# Designing a minibinder for oxidized purine nucleoside triphosphate hydrolase

The target is oxidized purine nucleoside triphosphate hydrolase from the DPANN group.

Target sequence: MREATLCLLVHKDARKVLLGMKKRGFGKGNYNGFGGGREEGESFEEATIRELQEEIDVKTNAKDLYKVGSFRFYFPVKKENNHLVQVYLAERWEGTPKESEEMAPKWFDFEKIPYDKMWDADKYWLPLIMKGKKIDAEFFFDHDNKSIKKYDLKELDWFSHQTFIY

Starting binder: MSFVERFLEREGVPNATEKYKKRLERMFRRYKKFLRELGYNLTEEEYEAAFDKAYNTEDFFHMLFS

Structure prediction before any mutation:
């Protein structure tokens, strides 16, 4: 299963989240959190830090990343697309989010998140994350590889990578 | 002119930063490795064409290879 990371920058007291409008490639014009594929030899946190720097010129530290989601996506018609996404929140960072060649950042009120311009799965998990939940989930795509056929969500207190109880 | 420079010209970003060029080179390297793992053995030109198509038409390409 390929591995990826996704990060949401939040101003929790102002109830705003930073999303990026994808400027080019497939999904141009849609909004996402910031992230991408994990390289061999990187931790998920290291990949997150790298992607934030590359996409919006923001510097973060692993201690300021809060793991809030672990999602598995299954494509029964296109199984090579099966992937794991680790999702982080950051409430603190250095620098001001800046437009790159790939992404144009924009702040949204929690109540005004543009779900109709995001991946289909996002409407199922993102509202829960914005309410402060931590989510472990599996999403199963329909035959079109776009619509969610079914999903299973669990609210968690901890994620295994951040808590090593012997 | 490198593949990444030709690609950027077609995408309308002829003056991309070196950071962004390196990002695209990484994405191209990763996508070629993925295709080889699926059993493809392509010429460099064929890998370039596959990357160009996937970048613009494949769901989750950016998520998986950036």
């Amino acid at each position: 299963m390929r591995e990826a990371t996704l990060c949401l920058l939040v101003h929790k007291d102002a109830r705003k989240v930073l999303l990026g409008m994808k400027k080019r490639g497939f999904g141009k014009g849609n909004y996402n959190g910031f992230g991408g594929g994990r390289e061999e030899g990187e931790s998920f946190e290291e990949a997150t830090i790298r992607e934030l720097q590359e996409e919006i010129d923001v510097k973060t530290n692993a201690k300021d990343l809060y793991k809030v989601g672990s999602f598995r996506f299954y494509f029964p018609v296109k199984k090579e697309n099966n992937h794991l996404v680790q999702v982080y929140l950051a409430e603190r960072w250095e620098g001001t989010p800046k437009e790159s060649e790939e992404m144009a950042p924009k702040w949204f009120d929690f109540e005004k998140i543009p779900y109709d311009k995001m991946w289909d799965a996002d409407k199922y998990w993102l509202p829960l994350i914005m309410k402060g939940k931590k989510i472990d989930a599996e999403f199963f795509f329909d035959h079109d590889n776009k619509s969610i056929k079914k999903y299973d969500l669990k609210e968690l207190d901890w994620f295994s990578h951040q808590t090593f109880i012997y | 002119m490198s593949f990444v420079e030709r690609f950027l010209e077609r995408e309308g970003v002829p003056n991309a930063t070196e950071k962004y060029k390196k990002r695209l080179e990484r994405m191209f390297r990763r996508y070629k490795k993925f295709l080889r793992e699926l059993g493809y053995n392509l010429t460099e030109e064929e890998y370039e064409a596959a990357f160009d198509k996937a970048y613009n038409t494949e769901d989750f390409f950016h998520m998986l290879f950036s």

All structures and binding effects here are computed by a model, not measured.

## 1. Y20E

What happens when glutamate replaces binder Tyr20 in helix 2?

Result: Predicted binding is reduced. Tyr20 rests against target Glu101 and Glu102. Glu20 reaches only Glu101, and binder Thr17 loses its hydrogen bonds to that residue. A negative charge probably suits this acidic loop poorly.

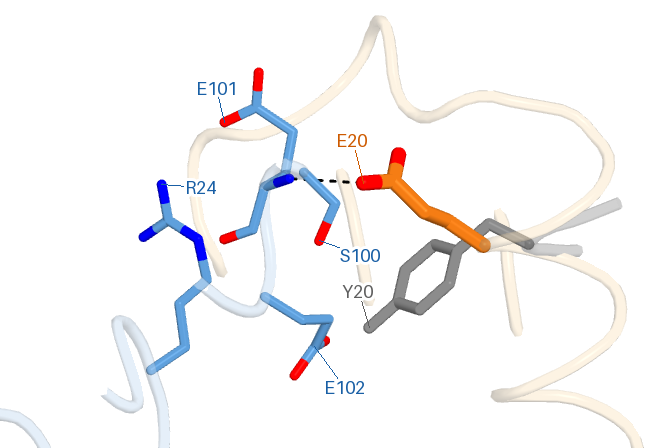
Y20E near target Glu101 and Glu102, with the old side chain gray, the new one orange and target residues blue. Each close-up shows one of several predicted models, with close polar atoms joined by dashes; the description keeps to bonds found in a majority of the models.

## 2. E11Y and Y55K

How does the binder fare with tyrosine in helix 1 and lysine in helix 3?

Result: This candidate underperforms badly in silico. Originally, Glu11 hydrogen-bonds through its backbone to target Arg24, and Tyr55 lies against target Arg24 and Gly25. The candidate cannot be placed reliably, so contacts cannot explain the loss.

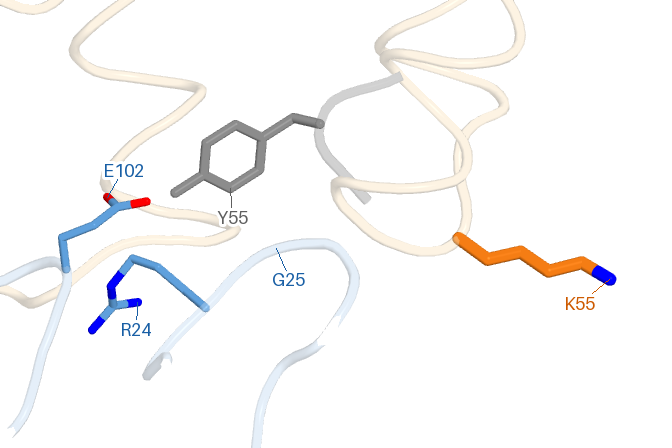
Y55K, overlaid on the earlier pose, near target Arg24 and Gly25.

## 3. Y55F and L64M

Do conservative replacements in binder helices 3 and 4 matter?

Result: The pair is expected to hurt. Phe55 retains contact with target Gly25 but loses Arg24 and the backbone hydrogen bond with Phe26. Met64 gives up leucine's contacts with target Arg2 and His83. The binder also shifts, and neither replacement can be blamed alone.

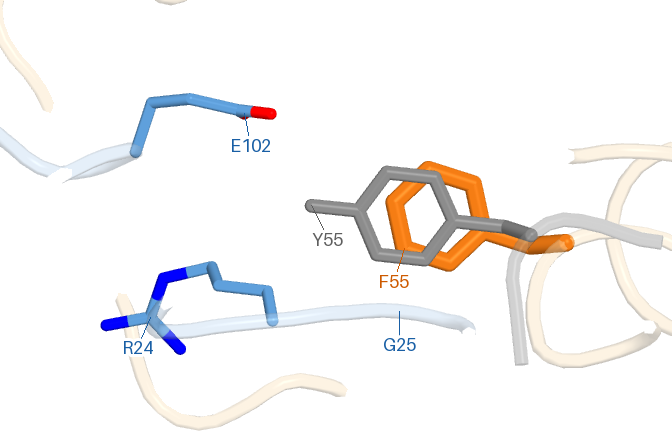
Y55F beside target Arg24, Gly25 and Glu102.

## 4. A16V

What does valine do in place of the binder's loop residue Ala16?

Result: Predicted binding is greatly reduced. Ala16 only grazes target Glu101, and the candidate has no dependable modelled placement. Contacts offer no explanation, though a branched side chain might disturb the loop.

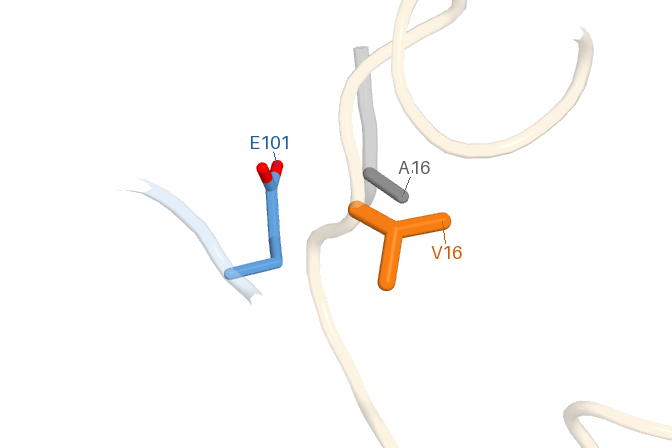
A16V near target Glu101.

## 5. D59P

What if proline replaces binder Asp59, just before helix 4?

Result: Predicted binding is improved, making this the best design so far. Asp59 touches only target Phe26, whereas Pro59 also reaches Trp119 and Lys146. Its nonpolar ring plausibly suits the aromatic neighbours and may steady the loop. Binder Glu11 also gains a salt bridge with target Arg24.

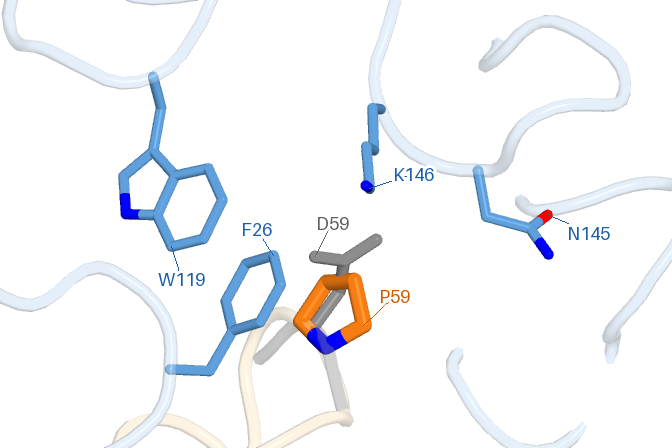
D59P among target Phe26, Trp119 and Lys146.

## 6. Y20H and F60Y

With Pro59 carried forward, what follows from exchanging two aromatic side chains?

Result: The candidate is a much poorer predicted binder. His20 still meets target Glu101 and Glu102 but lacks tyrosine's hydrogen bond to Glu102, and binder Thr17 loses its bonds to Glu101. Tyr60 keeps phenylalanine's target neighbours, Phe75, His83, Trp119 and Phe141, where a hydroxyl may be costly to bury. Either replacement could be responsible.

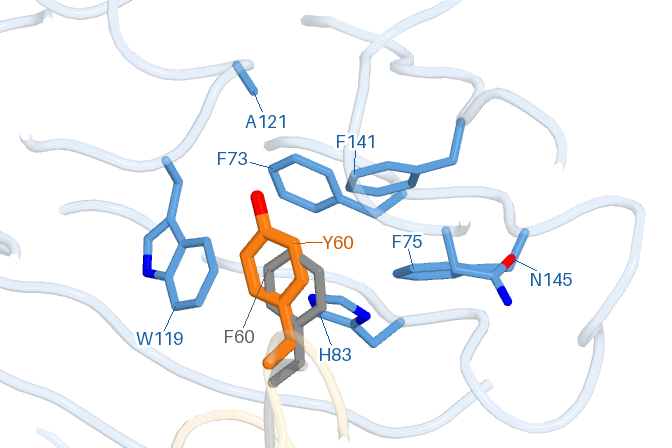
F60Y among target Phe75, His83, Trp119 and Phe141.

## 7. E11Q and E58D

What comes of neutralizing binder Glu11 and shortening its loop residue Glu58?

Result: Predicted binding is essentially unchanged, and the pair is not kept. Gln11 loses the salt bridge to target Arg24, and Asp58 loses the one to target Lys78. Neither bridge appears essential.

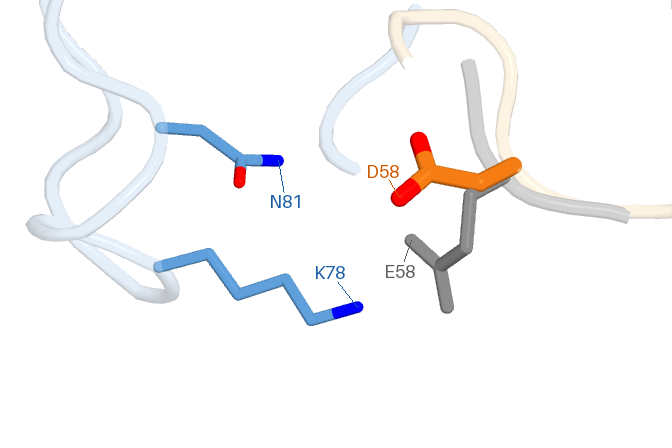
E58D near target Lys78 and Asn81.

## 8. E11Q and F60T

How does Gln11 fare alongside threonine at the start of binder helix 4?

Result: This candidate outperforms the best design so far in silico and takes its place. Thr60 keeps target Phe75, leaves His83, Trp119 and Phe141, and hydrogen-bonds to Asn81. Gln11 only brushes target Arg24. The new hydrogen bond may repay the lost aromatic packing, but neither replacement is tested alone.

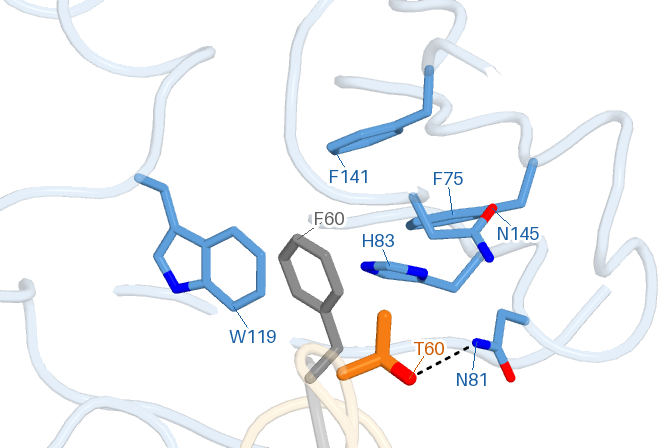
F60T with target Phe75, Asn81, His83 and Trp119.

## 9. R23H and L64Q

Building on Gln11, Pro59 and Thr60, what do histidine in helix 2 and glutamine in helix 4 do?

Result: Predicted binding is sharply reduced. Binder Arg23 forms salt bridges with target Glu51, Glu54 and Glu55, while the shorter, mostly neutral His23 makes none. Gln64 keeps target Arg2 and His83 but loses Asn81. The missing bridges are a plausible cause, although both replacements may contribute.

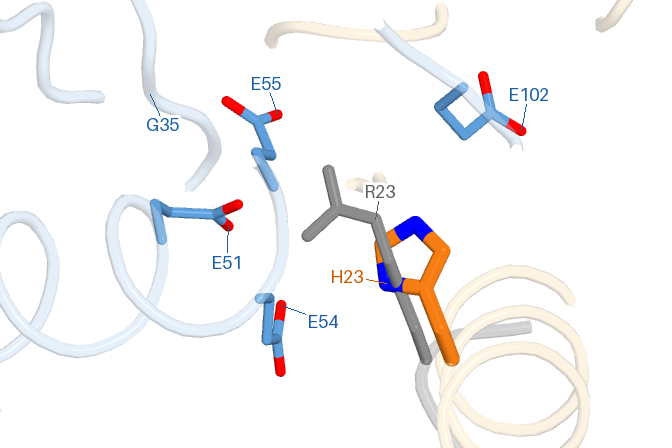
R23H near target Glu51, Glu54 and Glu55.

## 10. V13R

What if arginine replaces Val13 in a binder loop?

Result: It is expected to hurt considerably. Val13 scarcely reaches target Arg24 and Glu101. Arg13 forms a salt bridge with Glu101 but presses against the positive Arg24, while binder Thr17 and Tyr20 each lose a hydrogen bond. Repulsion and disturbed neighbours probably outweigh the new bridge.

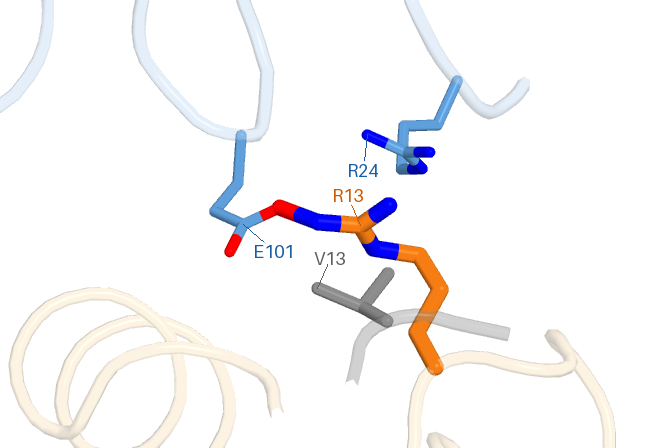
V13R near target Arg24 and Glu101.

## 11. E58F

How does phenylalanine compare with the binder's Glu58?

Result: The candidate underperforms in silico. Phe58 trades the salt bridge with target Lys78 for packing against Asn81, and binder Thr60 loses its hydrogen bond to that asparagine. Since candidate 7 tolerates losing the bridge, competition for Asn81 seems the likelier problem.

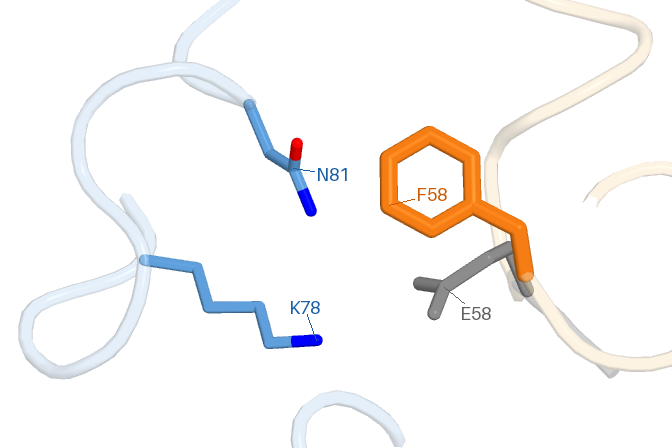
E58F beside target Lys78 and Asn81.

## 12. R26W and Y55Q

What happens with tryptophan in binder helix 2 and glutamine in helix 3?

Result: This is a far poorer predicted binder. The replacements remove the charge that pairs Arg26 with target Glu39 and Glu54, and the ring that covers target Arg24 and Gly25. No trustworthy arrangement emerges, so the new contacts are unknown.

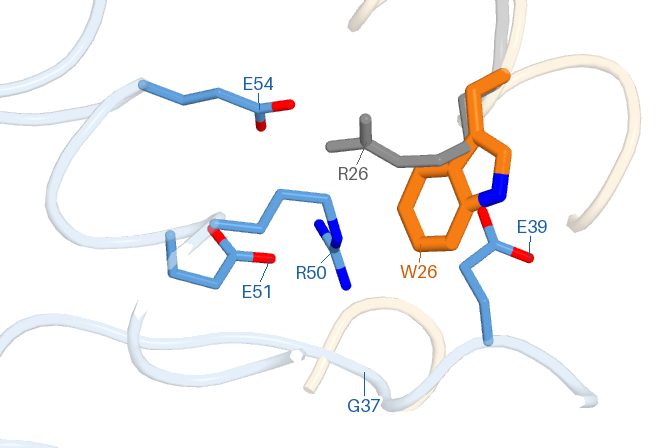
R26W, overlaid on the earlier pose, near target Glu39, Arg50 and Glu54.

## 13. R23E

What does reversing the charge of binder Arg23 do?

Result: Predicted binding is greatly reduced. The salt bridges to target Glu51, Glu54 and Glu55 disappear, and Glu23 merely skims target Glu102. Binder Lys19 and Arg29 lose bridges too. This single replacement suggests that the acidic cluster needs a positive partner.

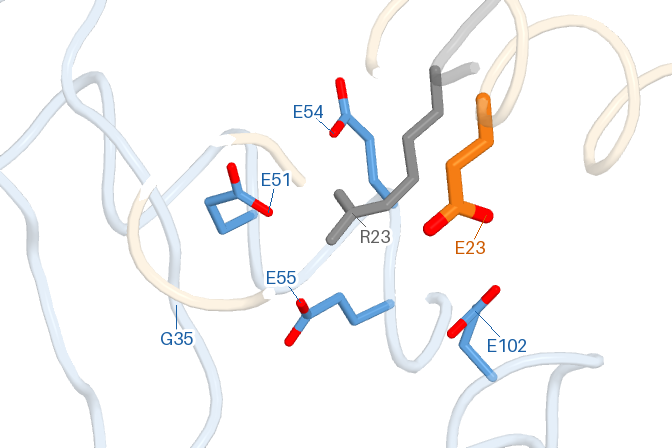
R23E with target Glu51, Glu54, Glu55 and Glu102.

## 14. K19Y and T60I

How do more hydrophobic side chains fare in binder helices 2 and 4?

Result: The pair underperforms by a wide margin in silico. Lys19 engages target Gln53, Glu54 and Asp57, the last through a salt bridge, whereas Tyr19 finds no lasting partner. Ile60 adds contact with target His83 but cannot make threonine's hydrogen bond to Asn81. Either polar loss may matter.

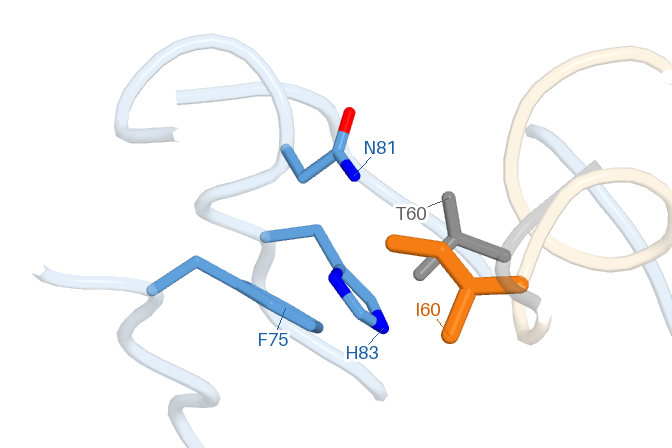
T60I among target Phe75, Asn81 and His83.

## 15. Q11Y

What does tyrosine at binder position 11 do on its own?

Result: Predicted binding is about the same, so Gln11 stays. Tyr11 lies against target Arg24 more fully than glutamine does, without evident benefit. This tolerance points toward Y55K as the problem in candidate 2, though the surrounding sequence differs.

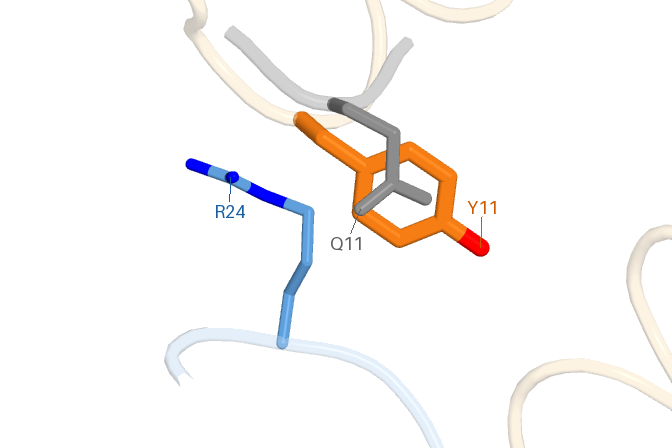
Q11Y beside target Arg24.

## 16. R26F and E37D

What follows from placing phenylalanine and aspartate in binder helix 2?

Result: Together they are expected to hurt substantially. Binder Phe26 still touches target Glu39 but lacks arginine's salt bridges to Glu39 and Glu54. The shorter Asp37 loses the bridge to target Arg2. Lost charge pairing is a likely reason, with each replacement's share unresolved.

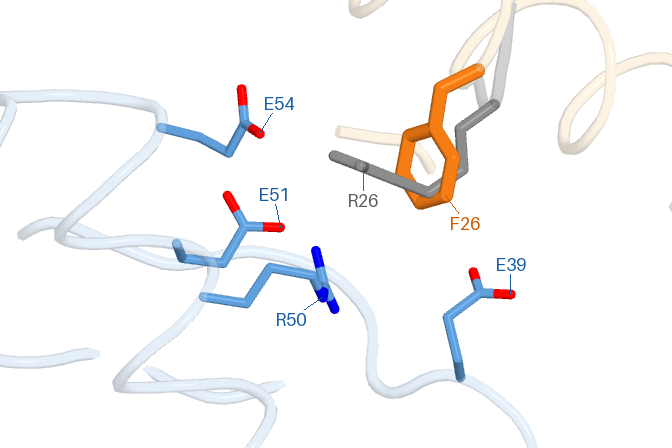
R26F near target Glu39, Arg50 and Glu54.

## What the predictions favor

Candidate 8, carrying E11Q, D59P and F60T, is the overall best. It is a far better predicted binder than the start, with a confidently modelled interface.

Final binder: MSFVERFLERQGVPNATEKYKKRLERMFRRYKKFLRELGYNLTEEEYEAAFDKAYNTEPTFHMLFS

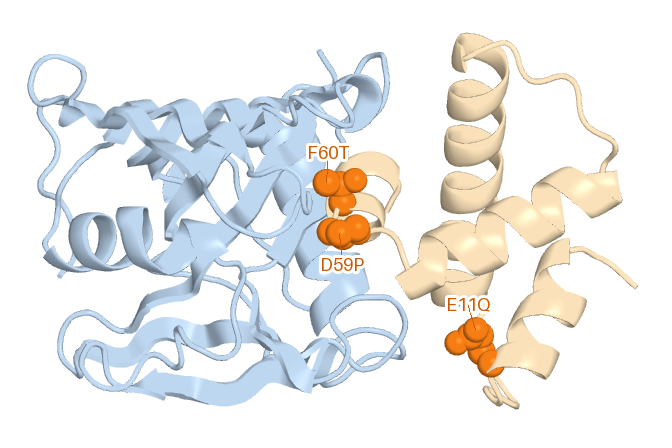
The final complex, with the target pale blue, the binder pale orange and the E11Q, D59P and F60T side chains as orange spheres.

The predictions favor long, positive side chains along binder helix 2. Arg23, facing target Glu51, Glu54 and Glu55, has the clearest support. Lys19 and Arg26 also pair with target acids, but their evidence comes from double replacements.

Elsewhere on the binder, they favor tyrosine at 20 against target Glu101 and Glu102, and proline at 59 against target Phe26 and Trp119. More tentatively, they favor tyrosine at 55, leucine at 64, and a small hydrogen-bonding residue at 60 beside target Asn81. Binder position 11 appears tolerant.

They discourage acidic side chains at binder positions 20 and 23, and the bulkier loop replacements V13R, A16V and E58F. An added contact is not necessarily expected to help, especially when neighbouring hydrogen bonds are lost.